The target was a ferredoxin: MKDPKGRKVVGFDKHVFVCENKRDSGHPRECCYRKSKDDIKTLFKKELEYYAKENIRINSAGCLDFCEQGPTIVIYPEGVWYSVMNPEKDIPEIVKEHLIDGNVVKRCLIEL

The starting binder was an antibody Fv: VH: QVQLQESGPGLVKPSQTLSLTCSFSGFSLSSGIGLHGWIRQPSGKGLEWLAYIILGEFLEYNPSLKSRLTISKDTSKNQVSLKITSVTAADTAVYFCARQLGMGLEYWGQGTLVTVSS VL: DIQMTQSTSSLSASVGDRVTITCRASQRISKALAWYQQKPGKAVKLLIYHADKLASGVPSRFSGSGSGTDYTLTISSLQQEDFATYFCQQWGRFPVTFGQGTKLEIK

Predicted complex (target, then binder):
Amino acid sequence: MKDPKGRKVVGFDKHVFVCENKRDSGHPRECCYRKSKDDIKTLFKKELEYYAKENIRINSAGCLDFCEQGPTIVIYPEGVWYSVMNPEKDIPEIVKEHLIDGNVVKRCLIEL
Amino acid sequence: QVQLQESGPGLVKPSQTLSLTCSFSGFSLSSGIGLHGWIRQPSGKGLEWLAYIILGEFLEYNPSLKSRLTISKDTSKNQVSLKITSVTAADTAVYFCARQLGMGLEYWGQGTLVTVSS
Amino acid sequence: DIQMTQSTSSLSASVGDRVTITCRASQRISKALAWYQQKPGKAVKLLIYHADKLASGVPSRFSGSGSGTDYTLTISSLQQEDFATYFCQQWGRFPVTFGQGTKLEIK
Repeated sequence: MKDPKGRKVVGFDKHVFVCENKRDSGHPRECCYRKSKDDIKTLFKKELEYYAKENIRINSAGCLDFCEQGPTIVIYPEGVWYSVMNPEKDIPEIVKEHLIDGNVVKRCLIEL
Repeated sequence: QVQLQESGPGLVKPSQTLSLTCSFSGFSLSSGIGLHGWIRQPSGKGLEWLAYIILGEFLEYNPSLKSRLTISKDTSKNQVSLKITSVTAADTAVYFCARQLGMGLEYWGQGTLVTVSS
Repeated sequence: DIQMTQSTSSLSASVGDRVTITCRASQRISKALAWYQQKPGKAVKLLIYHADKLASGVPSRFSGSGSGTDYTLTISSLQQEDFATYFCQQWGRFPVTFGQGTKLEIK
């Protein structure tokens, strides 16, 4: 099968999922929709372009279990969940430390 | 309690399609949490990842096998299935389903042997 | 793809022995490494994740170490129930890959 982007490898090294779901109106807990989720995806893509990293897929997903802890992402294959409370600061660090260098960013980590 | 159980045909002839099903209990696939998929082990050899469904919707395939693999789910039956087309003797293996909720594959089935033979 | 190599396919040992099993990655994996125990007819068991973290319910005689490309599973005092096959796995990037296994047998 041909990769539309002309890459040699048909897979992704890592897959980042950004929580998009909004809780029903009247729900007492905060949801990930509080800040624009498009800002988070855009910041990830922009930062990844800086490193010329192409084998990382970024998708929106309905991963709601941790929405009470602010905007939430999960990165696979590791299954690591992060709270992104300050996207302008947190996303560059997650990209550099986790997506490029493979290190978990403990200060953003949601403990399971 | 989370449990996983594989079912498969036992014996498949070369060039046919191998179909496998993993039945889950103790959680619902519709929750969209975790990673579910298939790993195989040829006799006396190591484990090989085949395919995953991530967060109930996103598919990842081992690139070396992707053209022959199809993973799917049936949430009403709480099942994940795998098909491998055009099988050969090299596809003879024990097939495991597994689940990752946190870090690492925490839950595995006991495996089902599939032999590809005339 | 990151190839995982367990150079020893079979190892004989006695109860009470200290056993070391090694695993080498073809590229740096930044401790995104897990160890599994496999016994015939039983579900595979996760022992160690993130190179050195003990999984829930796993006895403390098991430990993991390593970084970069070289990783080790250690059983400090081998018990009867520890005779099994042990696999390493990198899970830092797709495709996730496994070592070929090390079978630990009774001497």

The site centred on target strand residues H15, F17 and Y76, flanked by loops carrying D13, P77 and E78. Heavy CDR-H2 covered the two aromatics, F17 and Y76, while light CDR-L3 lay against the loops. Numbering runs sequentially along each chain rather than following an antibody scheme. All structures and binding effects here were computed, not measured at the bench.

## Heavy I54W

I'd call heavy I54W a big loser for predicted binding. In the parent sequence, meaning the best design at that point, this CDR-H2 isoleucine rested against target F17 and Y76. The mutant could not be placed reliably, perhaps because the indole was too bulky for that space.

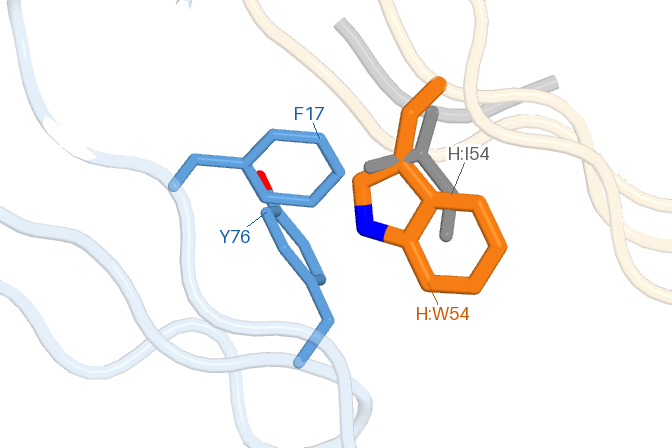
Heavy I54W is overlaid on the parent pose, with the old side chain gray, the new one orange, and target F17 and Y76 blue. Dashes in these pictures mark polar contacts in a single prediction; a bond that most other predictions lack is treated as absent in the text.

## Heavy G34D

The predicted change in binding for heavy G34D was an increase, and this mutant became the parent sequence. Glycine and aspartate both merely grazed target Y76 from CDR-H1. Elsewhere, heavy F58 gained packing against target A61 and heavy E60 against target H15, while light F94 lost target F12. The benefit may have been indirect, through how the loops settled.

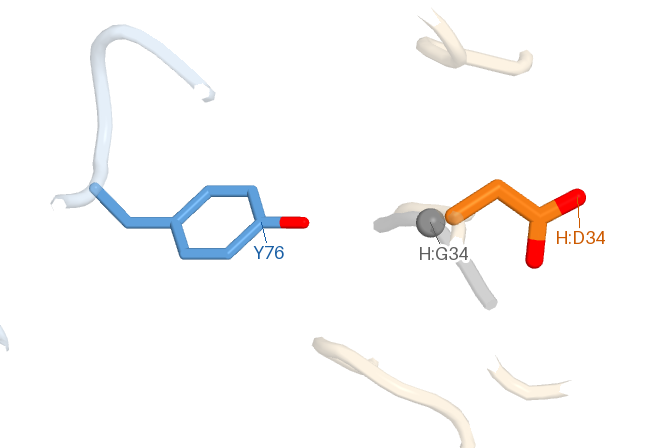
Heavy G34D is shown beside target Y76.

## Heavy F58M

The binder bearing heavy F58M fell far short of the parent sequence in the prediction. The CDR-H2 phenylalanine had lain across target strand residues F17, N59 and A61. Methionine gave no dependable pose, suggesting that hydrophobicity alone could not reproduce the ring's fit.

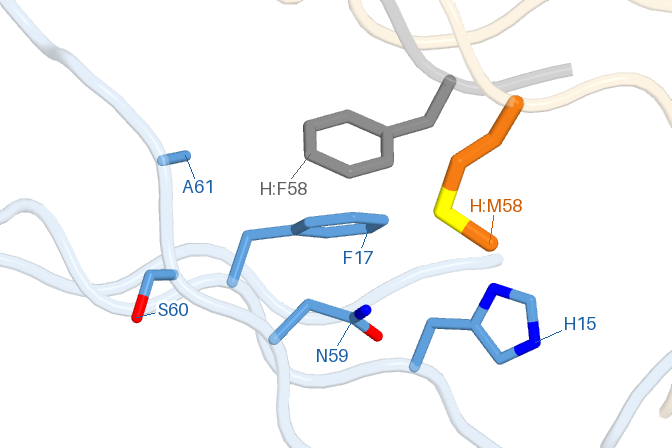
Heavy F58M is shown with target H15, F17, N59, S60 and A61.

## Heavy F58G

On this prediction, heavy F58G made binding much weaker. Glycine removed the side chain that met target F17, N59 and A61, and no convincing complex emerged. Added backbone freedom may have compounded the lost packing.

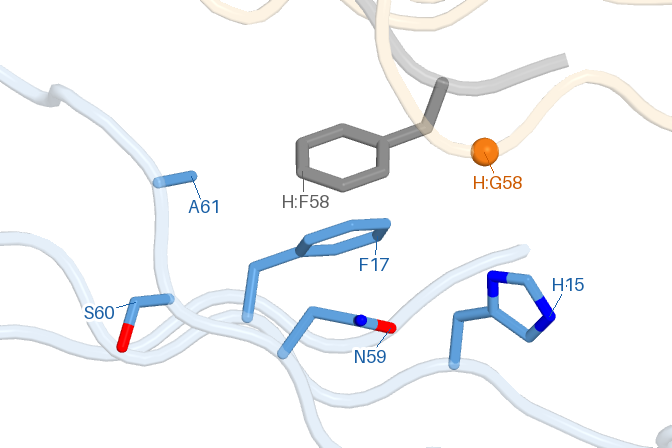
Heavy F58G is overlaid on the parent pose near target F17, N59 and A61.

## Heavy D34E

Heavy D34E was predicted to bind about on par with the parent sequence, so aspartate stayed. The longer acid still only brushed target Y76, and heavy E60 lost its packing against target H15 at no evident cost. This peripheral position seemed to accept either acid.

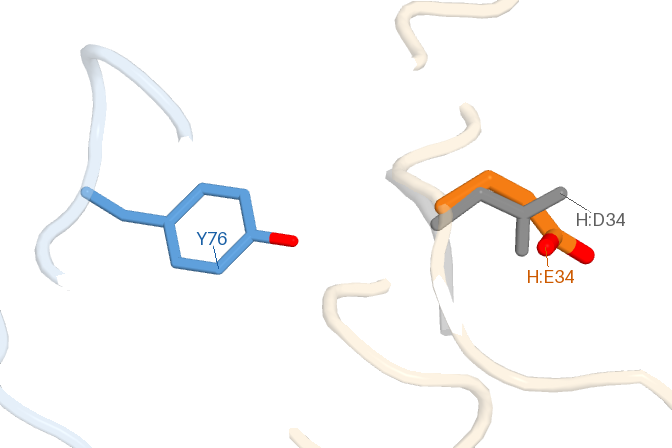
Heavy D34E is shown next to target Y76.

## Heavy L55G

I'd count heavy L55G as a loss for modelled binding. The CDR-H2 leucine had nestled against target F17, V74, Y76 and W81, a hydrophobic patch where glycine held no lasting contact. The pose shifted, bringing heavy I33 onto target F17 and V74, with a hydrogen bond from its backbone to Y76. That apparently did not compensate, as heavy F58 also left target A61 and heavy E60 lost its hold on target H15.

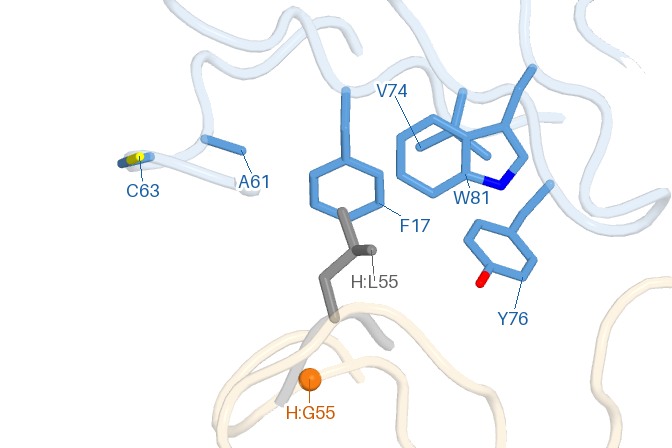
Heavy L55G is shown among target F17, V74, Y76 and W81.

## Heavy F58I

For heavy F58I, the computed change in binding was a large decrease. The packing against target F17, N59 and A61 gave way to an uncertain pose. Isoleucine branches close to the backbone and probably fitted poorly where a flat ring had lain.

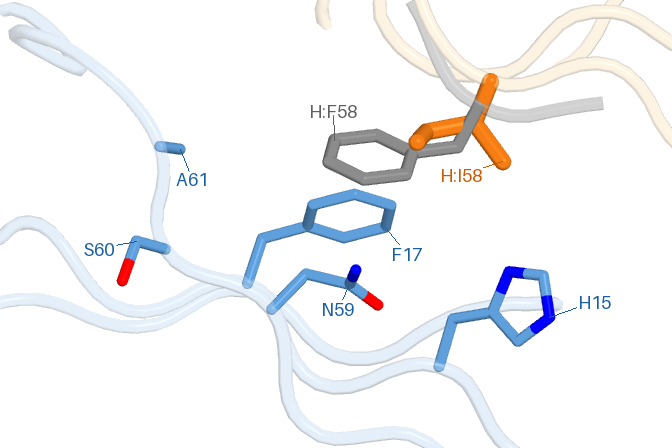
Heavy F58I is shown facing target F17, N59 and A61.

## Heavy E60D

The binder carrying heavy E60D underperformed the parent sequence in predicted binding. The CDR-H2 glutamate had packed against target H15 and hydrogen-bonded to it. In a shifted pose, aspartate only skimmed target V9, V10 and G11. With the charge unchanged, the likely problem was reach, since aspartate is one methylene shorter.

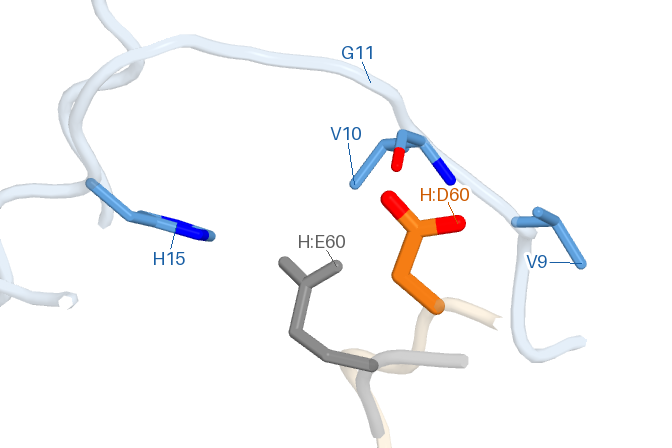
Heavy E60D is shown with target V9, V10, G11 and H15.

## Light F94H

As modelled, light F94H weakened binding. This CDR-L3 phenylalanine had contacted target D13, Y76 and P77, with a backbone-to-backbone hydrogen bond to D13. Histidine yielded no trustworthy pose. Its smaller, more polar ring presumably suited the tyrosine and proline surface less well.

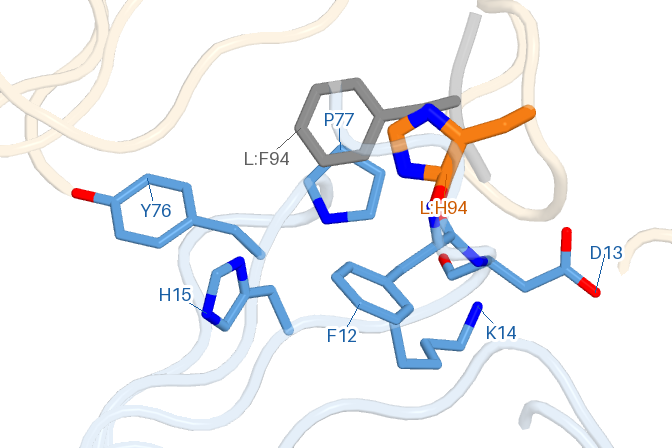
Light F94H is shown near target D13, Y76 and P77.

## Light F94S

Light F94S was expected to bind far more loosely than the parent sequence. Serine could in principle have kept the backbone bond to target D13, but it offered little to cover Y76 and P77, and the complex was not reliably modelled. Its larger penalty than histidine's suggested that ring packing mattered here.

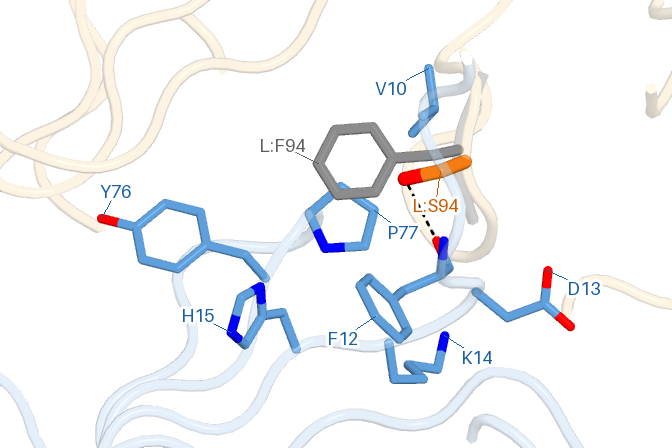
Light F94S is shown with target F12, D13, Y76 and P77.

## Heavy L35E

I'd rate heavy L35E a severe setback for predicted binding. The CDR-H1 leucine had leaned on target Y76, whereas the mutant had no clear placement. A carboxylate there probably faced the cost of shedding water without a compensating partner, even though the neighbouring position had accepted an acid.

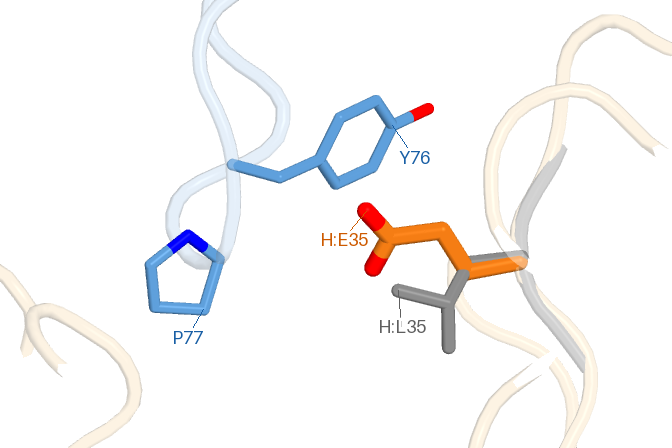
Heavy L35E is overlaid on the parent pose beside target Y76 and P77.

## Heavy L55S

Computed binding dropped sharply with heavy L55S. Leucine's contacts with target F17, V74, Y76 and W81 gave way to an unresolved pose. Together with the glycine mutant, this suggested that the patch preferred a sizeable nonpolar side chain.

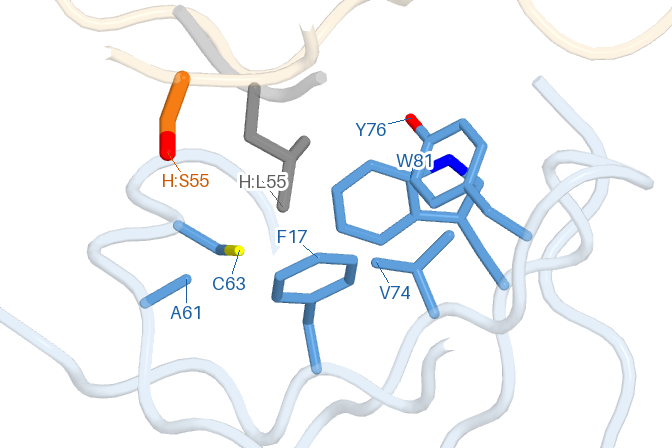
Heavy L55S is overlaid on the parent pose among target F17, V74, Y76 and W81.

## Heavy F58P

The binder bearing heavy F58P performed like the parent sequence in the prediction, and phenylalanine was retained. Proline made no persistent target contact, and the pose moved. Heavy I33 picked up target F66 and light W91 gained packing against target P77, while heavy L55 lost target V74, Y76 and W81. Proline's constrained backbone may have favored an alternative arrangement that did without the ring.

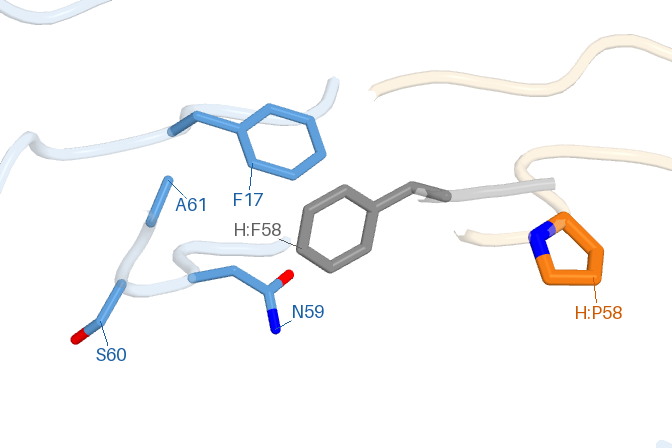
Heavy F58P is shown with target F17, N59, S60 and A61.

## Heavy F58R

By this calculation, heavy F58R made binding much weaker. A long, charged side chain replaced the ring against target F17, N59 and A61, and no credible pose resulted. Arginine presumably supplied neither phenylalanine's fit nor proline's constraint.

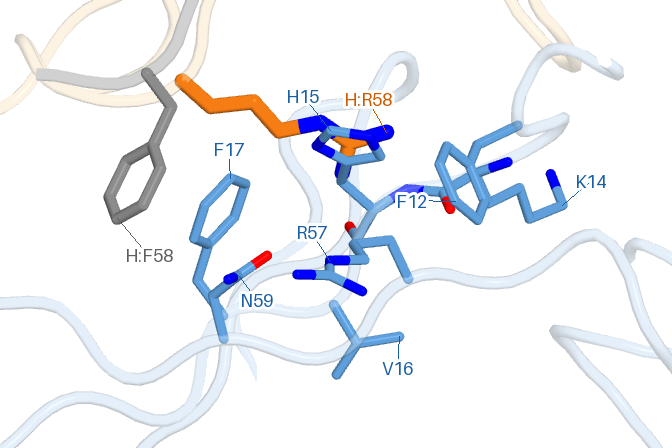
Heavy F58R is overlaid on the parent pose near target H15, F17, R57 and N59.

## Light G92N

Light G92N was predicted to bind more tightly than the parent sequence and was carried forward. Both residues hydrogen-bonded to target K14 through the CDR-L3 backbone. Light W91 gained packing against target P77, while heavy L55 lost target V74. Asparagine added no contact of its own, so the cause was unclear, though replacing glycine may have steadied the loop.

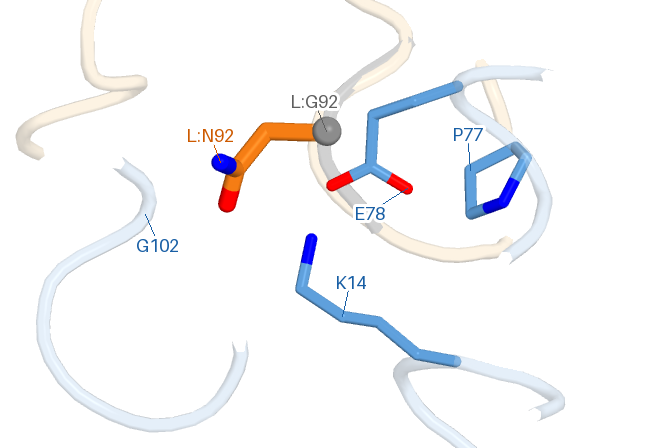
Light G92N is shown with target K14, P77, E78 and G102.

## Light W91N

I'd call light W91N a winner for predicted binding, and it was kept. The CDR-L3 tryptophan had pressed against target P77 and E78. Asparagine preserved the P77 contact and formed a backbone-to-backbone hydrogen bond with E78, although light S30 lost its bond to the backbone of target D101. The smaller side chain plausibly let the two main chains approach.

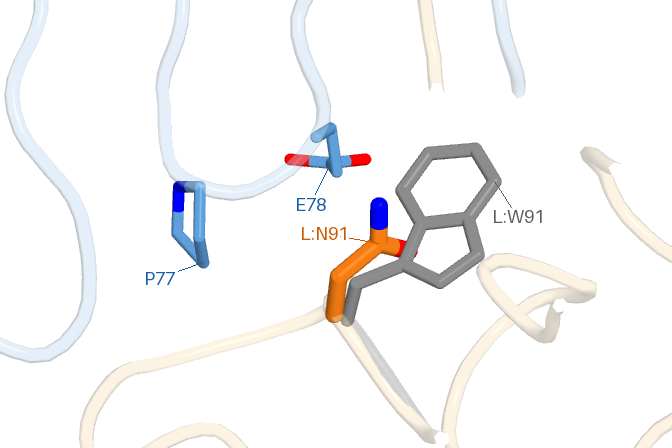
Light W91N is shown beside target P77 and E78.

## What the predictions favored

The best design combined heavy G34D, light G92N and light W91N: VH: QVQLQESGPGLVKPSQTLSLTCSFSGFSLSSGIDLHGWIRQPSGKGLEWLAYIILGEFLEYNPSLKSRLTISKDTSKNQVSLKITSVTAADTAVYFCARQLGMGLEYWGQGTLVTVSS VL: DIQMTQSTSSLSASVGDRVTITCRASQRISKALAWYQQKPGKAVKLLIYHADKLASGVPSRFSGSGSGTDYTLTISSLQQEDFATYFCQQNNRFPVTFGQGTKLEIK

It ranked far above the start in predicted binding, and its interface was modelled with confidence.

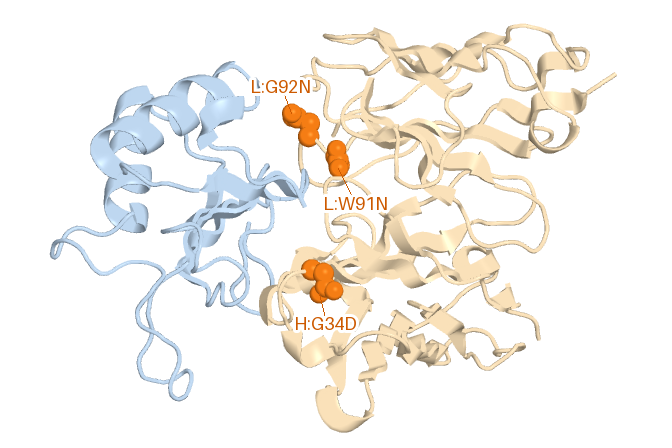
The final complex is shown with the target pale blue, the binder pale orange, and side chains that differ from the start as orange spheres.

The predictions favored well-fitted nonpolar side chains around target F17 and Y76: leucine at heavy 35 and 55, isoleucine at heavy 54, and phenylalanine at heavy 58 and light 94. Of the substitutions at heavy 58, only proline held level, in a different pose.

Around that core, they favored glutamate at heavy 60 to reach target H15, either acid at heavy 34, and asparagines at light 91 and 92, with the CDR-L3 backbone hydrogen-bonded to target D13, K14 and E78. They argued against tryptophan's bulk at heavy 54, an acid at heavy 35, a shorter acid at heavy 60, and small or polar replacements at heavy 55 and light 94.